Mutations in a nanobody designed against a SpoIIAA-like protein

The target was a SpoIIAA-like protein from Xanthomonadaceae, or possibly one domain of it. The site lay across two helical segments and an adjoining loop.

Target sequence: MAQASFQIVFSTHPFGLKARVRGEATFESTVAYWYAIVAELDKRPSAGLLLIDEMTGAPLSEEHWRQLVEMMKGGPLERLRIAHVKPMGLERIEYCEIFALEAGMHARVFTDEAEAVLWLRHGLS

Starting nanobody (VHH) sequence: DVQLVESGGGLVQPGGSLRLSCAASGFIFSLYNMGWFRQAPGKEREFIGAIEFYDGITYYAVSEKGRFTISRDNSKNTLYLQMNSLRPEDTAVYYCAALPGFQLGIGEEEFYNYWGQGTLVTVSS

The two are predicted to dock like this:
């Protein structure tokens, strides 16, 4: 797979792993940053993920979101409580939440980081 | 519909070589880890090795000790197993299997989503 260009920064917070991603949104760069998140979770297991998604460009297609969720089945992301924060809007990103819920995953999309943190705290009570 | 079809099995003399192929369809091959397993008569199915989707890193069961090589060609949706220095104990039905790209446990058969029907390899003098 060709190497995609993006930046990701990991940190910890009380309710799990925090990741901030930046770059141009393509299917390839999105697969790449999720691969990086999975690798980090393998090193530092967590019950929650706060993903601050500052990727730019056109939203992924419905089919690409379906493929991404399919890749997550049976892995560390499947049991993880995922708050996916997209500050610049939710157009088409709700497919991530819809398909994740159909697969039995605990994922939700937000525009506001504070709401995401509260949701993670509540689910980890 | 997902299909994995193994080919290349047959009768070979001890010390010989054989290359198995696994043709994949019905899913996006490049997003899956791919594995080889085998089942000898009267035995449990066992892991031979696998190749990761992202970086192409290979993993082999300790028992194979460098006699087998796994490769993939994403442009042809095909997984390969090159077997050298074959021995009678390598006689088995050989299966290819697919594991979602973000799934851990690459050596654990219970996590693999899709399976081929197998190809028989017989090593006898």

All structures and binding effects were predictions drawn from computer-generated interfaces, and none was measured. Numbering ran sequentially along each chain rather than by an antibody scheme. Each trial mutated the running best, initially the starting binder, in its CDRs, the loops that usually meet an antigen.

1. The first trial changed L to D at position 31 in CDR1, where the leucine had rested against target F27 and M71. The prediction was that this greatly reduced binding. The variant could not be placed on the target with confidence. A likely reason was that aspartate offered less nonpolar surface and would have to shed water from its charge beside two hydrophobic side chains.

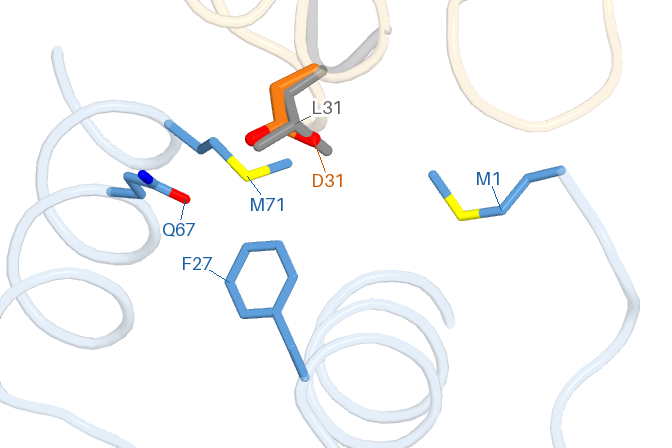
L to D at position 31, laid onto the earlier design's pose, with the old side chain gray, the new one orange and target M1, F27, Q67 and M71 blue. These views use one predicted model apiece and draw its polar contacts as dashes; the text goes by what most predictions agree on, which may be fewer bonds.

2. This trial combined Y to F at position 54 in CDR2 with F to N at position 102 in CDR3. The tyrosine had touched target A32 and Y35. The phenylalanine had lain among target V31, W34, Y35, V38, M71, M72 and L77, with a backbone-to-backbone hydrogen bond to M71. Predicted binding after these mutations was far weaker, and no reliable pose emerged. Placing a small polar amide in a hydrophobic pocket was the likelier cause, although neither mutation was tested alone.

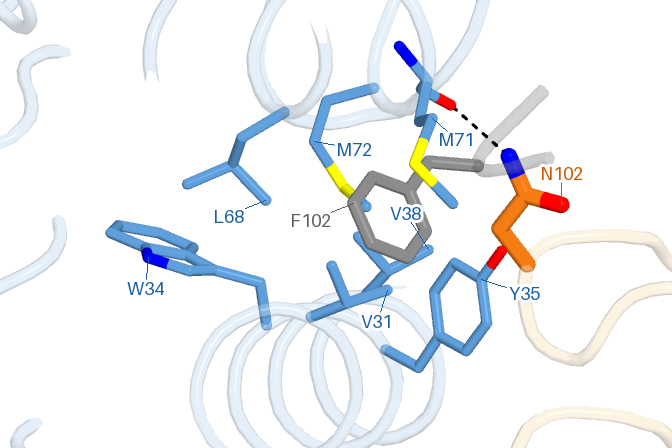
F to N at position 102, with target V31, W34, Y35, V38, L68, M71 and M72.

3. Next came F to W at position 53 in CDR2, whose ring had contacted target M1, V31, Y35 and M71. With this mutation, the complex was expected to form far less readily. Its geometry was left uncertain, but the larger indole may have fitted poorly where a phenyl ring had sat.

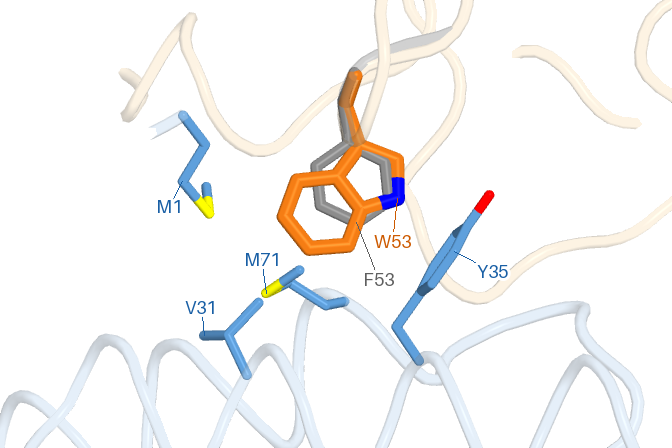
F to W at position 53, laid onto the earlier design's pose, with target M1, V31, Y35 and M71.

4. E to N at position 52 in CDR2 was paired with G to R at position 105 in CDR3. The glutamate had hydrogen-bonded to target Y35, while the glycine had made no lasting contact. Computed binding strength seemed far higher than for the running best, and both mutations were carried forward. The asparagine kept the hydrogen bond, and the arginine found no steady partner. Binder P100 and L104 lost their packing on target M71 and P76, respectively, and binder Q103 lost its bond to the target G75 backbone. The contacts did not explain the gain.

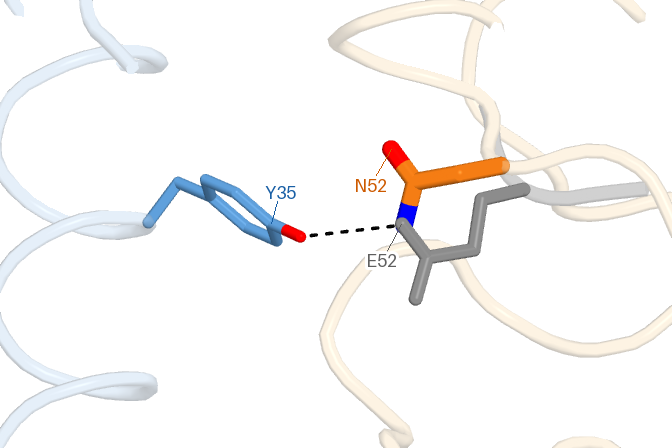
E to N at position 52, with target Y35.

5. P to F at position 100 replaced a CDR3 proline that had only grazed target M71 and K73. There was reason to expect that this made binding much weaker. The new ring lay against target M71, but binder I28 lost its contact with target Q67. Proline restricts the backbone, so it may have served mainly to shape the loop.

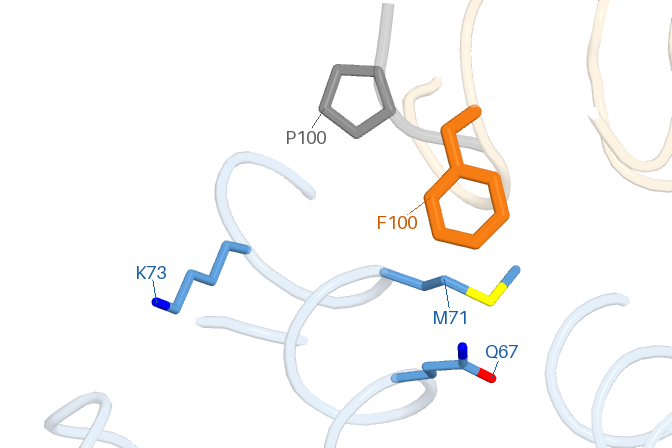
P to F at position 100, with target Q67, M71 and K73.

6. Q to N at position 103 shortened a CDR3 residue that had hydrogen-bonded to the backbone of target G74. The prediction was enhanced binding, and this variant became the running best. The asparagine kept that bond and settled against target G75, while binder P100 regained its packing on target M71. The shorter amide probably allowed a closer fit to the target's loop, where glycines leave the backbone accessible.

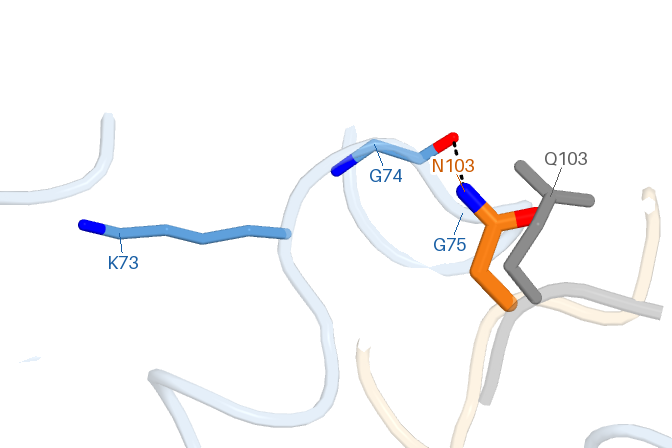
Q to N at position 103, with target K73, G74 and G75.

7. L to W at position 31 enlarged the side chain touching target F27 and M71. Modelled binding after this mutation was weaker. The tryptophan retained both contacts and reached target V31, and binder N103 added packing on target G74. These additions did not account for the decline, though the bulky ring may have fitted less comfortably than leucine.

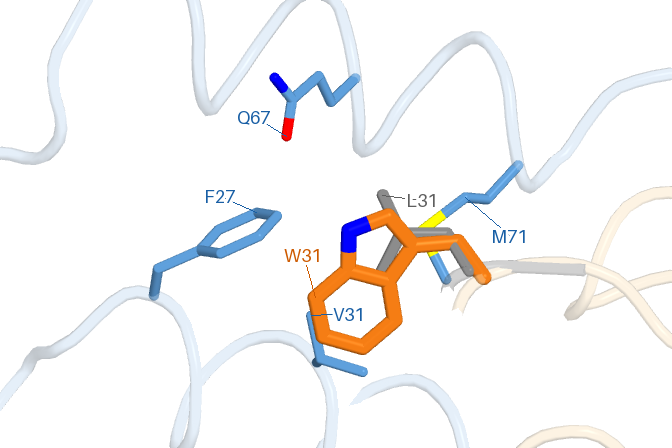
L to W at position 31, with target F27, V31, Q67 and M71.

8. Two CDR3 mutations came together, F to I at position 102 and L to R at position 104. The phenylalanine had filled the pocket lined by target V31, W34, Y35, V38, L68, M71 and M72, and the leucine had touched target V38 and D42. The complex was predicted to form much less readily. The isoleucine reached only target V38, M71 and M72, and the backbone bond to M71 was gone. The arginine lay along target Y35, V38 and A39, with a hydrogen bond to Y35 and a salt bridge to D42. An underfilled pocket plausibly outweighed these new bonds, but the two effects were not separated.

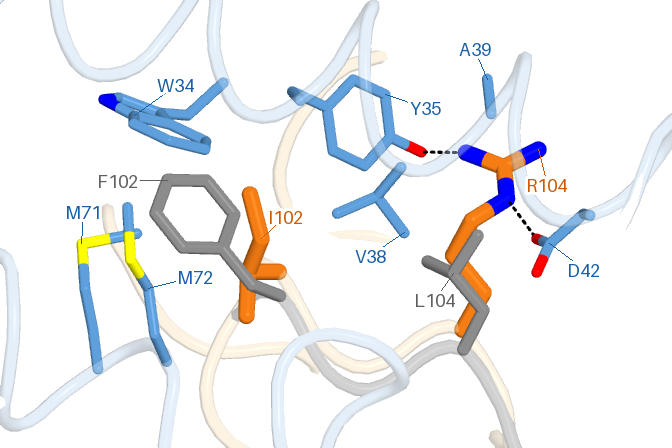
F to I at position 102 and L to R at position 104, with target W34, Y35, V38, A39, D42, M71 and M72.

9. F to Y at position 102 accompanied F to G at position 111, also in CDR3. The first ring had occupied the hydrophobic pocket, and the second had just brushed target G74. Predicted binding strength seemed far lower than for the running best, and the model settled on no dependable arrangement. Burying a hydroxyl could have been costly, or the glycine could have loosened the loop.

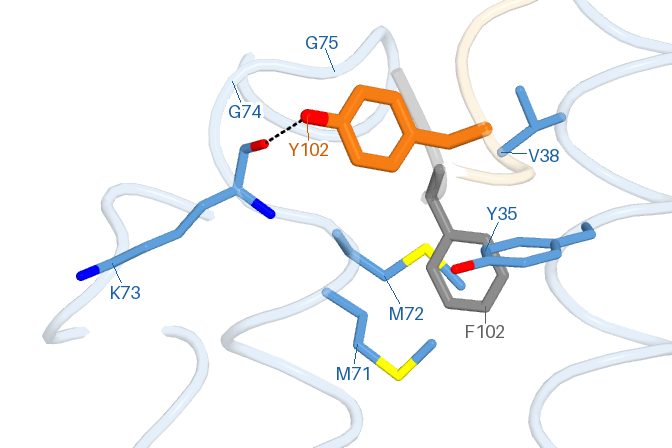
F to Y at position 102, with target Y35, V38, M71, M72, K73, G74 and G75.

10. This trial joined P to D at position 100 with F to W at position 102. Both old residues had touched target M71, the phenylalanine from within its pocket. There was reason to expect far weaker binding from the pair. No trustworthy pose was obtained. The tryptophan may have overfilled the pocket, while the aspartate removed proline's restraint and added charge at a nonpolar contact.

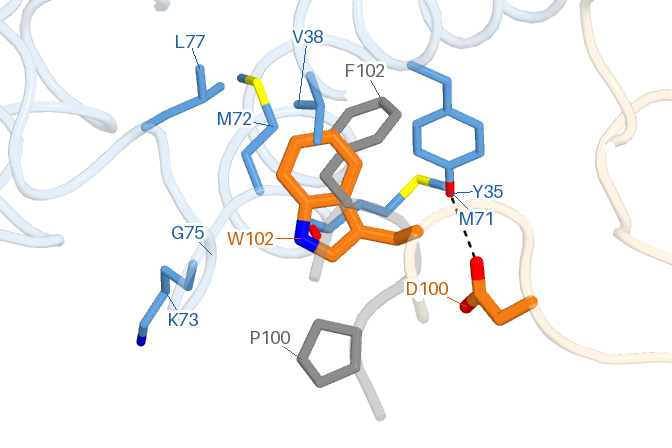
P to D at position 100 and F to W at position 102, with target Y35, V38, M71, M72, K73, G75 and L77.

11. P to W at position 100 changed only the proline resting on target M71. The computed verdict was sharply reduced binding, with the binder's placement unresolved. Together with the phenylalanine and aspartate variants, this suggested a need for proline's compact, constrained shape.

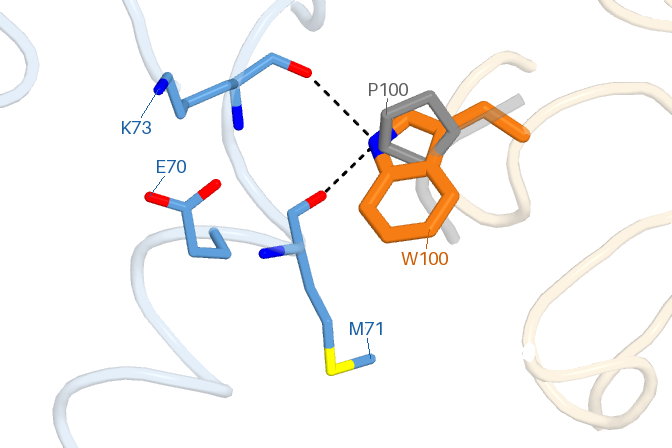
P to W at position 100, with target E70, M71 and K73.

12. Within CDR3, I to V at position 106 was combined with F to K at position 111. The isoleucine had made no steady contact, and the phenylalanine had scarcely reached target G74. Predicted binding afterward was stronger, and both mutations entered the running best. The valine still lacked a partner, but the lysine lay against target G74. Binder L104 gained contact with target Y35, and binder R105 formed a salt bridge with target D42. Either mutation might have helped the loop settle into this position.

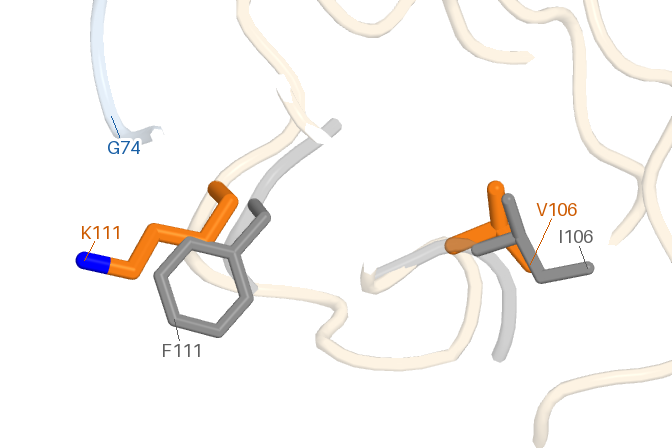
I to V at position 106 and F to K at position 111, with target G74.

13. F to W at position 53 was tried in this new background, where the phenylalanine had touched target V31, Y35 and M71. The complex was expected to form less readily. The tryptophan kept those partners, and binder Y32 and Y114 gained hydrogen bonds to target E70. However, binder Y54 left target A32, while binder N103 lost target G75 and moved its hydrogen bond from the backbone of target G74 to that of K73. The larger ring seemed to displace other parts of the interface.

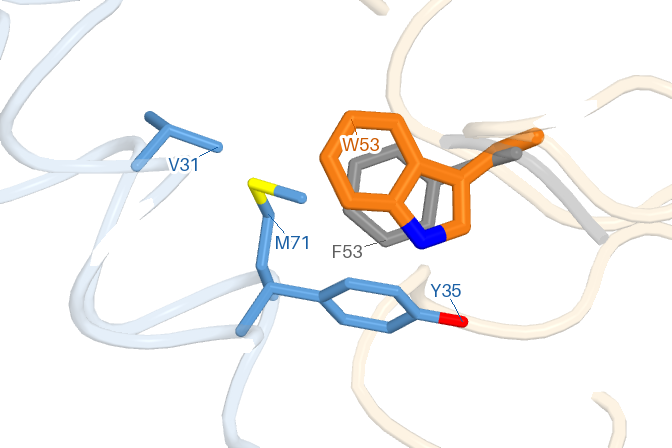
F to W at position 53, with target V31, Y35 and M71.

14. L to I at position 31 was paired with N to E at position 52. The leucine had contacted target F27 and M71, and the asparagine had both leaned on and hydrogen-bonded to target Y35. Computed binding strength seemed lower than for the running best. The isoleucine exchanged target F27 for Q67, and the glutamate kept only the hydrogen bond. Binder Y32 gained packing and a hydrogen bond with target E70, while binder K111 lost target G74. Poorer packing on either target aromatic ring could have contributed.

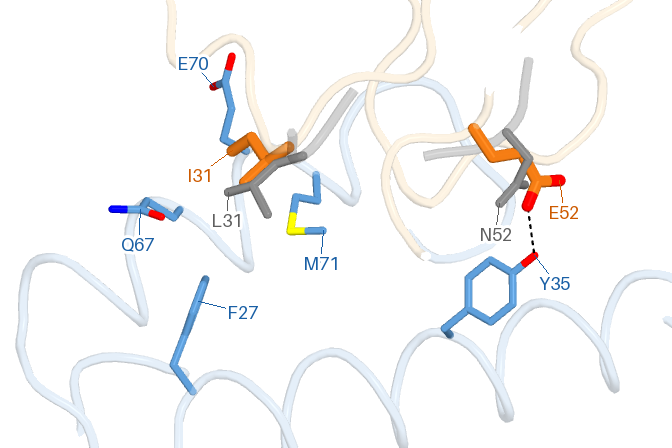
L to I at position 31 and N to E at position 52, with target F27, Y35, Q67, E70 and M71.

15. Y to F at position 32 in CDR1 came with G to P at position 101 in CDR3. The tyrosine had no consistent partner, and the glycine had only skimmed target M71. There was reason to expect that these mutations weakened binding. Both new residues met target M71, and the proline also touched target V31. Binder I28 moved from target Q67 to F27, binder L31 reached target V31, and binder Y54 reached target Q3. Binder L31 and F53 both lost target M71, suggesting that the new contacts displaced better ones.

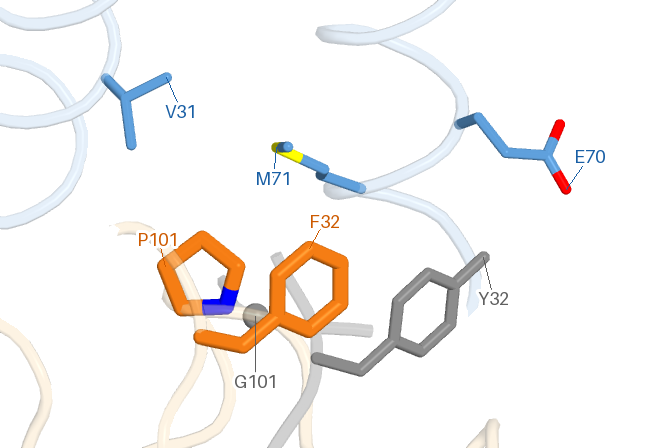
Y to F at position 32 and G to P at position 101, with target V31, E70 and M71.

The best design overall came from trial 12 and was predicted, with a confidently modelled interface, to bind far better than the start. It carried E to N at position 52, Q to N at position 103, G to R at position 105, I to V at position 106 and F to K at position 111.

Final sequence: DVQLVESGGGLVQPGGSLRLSCAASGFIFSLYNMGWFRQAPGKEREFIGAINFYDGITYYAVSEKGRFTISRDNSKNTLYLQMNSLRPEDTAVYYCAALPGFNLRVGEEEKYNYWGQGTLVTVSS

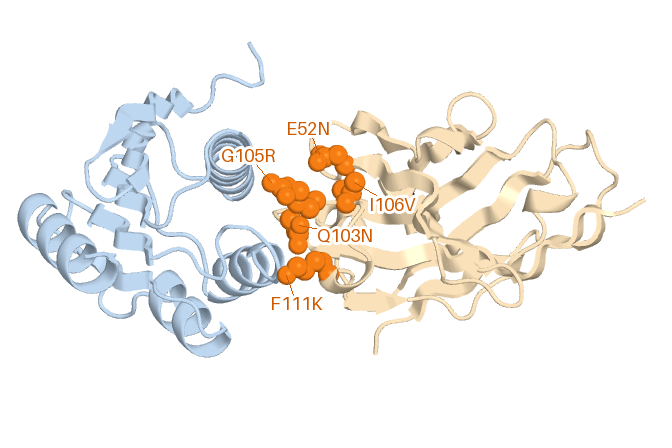
The whole final complex, with the target pale blue, the binder pale orange and the side chains that differ from the start as orange spheres.

The predictions favored a closely fitted hydrophobic core. Binder F102 filled the pocket between the helical segments and bonded to the backbone of target M71, while binder L31, F53 and P100 gathered around that methionine. Around the core, they favored a design with short amides at binder positions 52 and 103, bonding to target Y35 and the G74 backbone, respectively. Binder Y54, D55 and L104 also engaged target Y35, binder R105 paired with target D42, and binder K111 touched target G74. Of the retained mutations, only that at position 103 was tested alone.

The predictions disfavored charge or extra bulk at binder position 31, tryptophan at 53 and large aromatics at 100. Every variant lacking binder F102 fared far worse, although each carried a second mutation. Added contacts were generally no substitute for preserving the fit of these core side chains.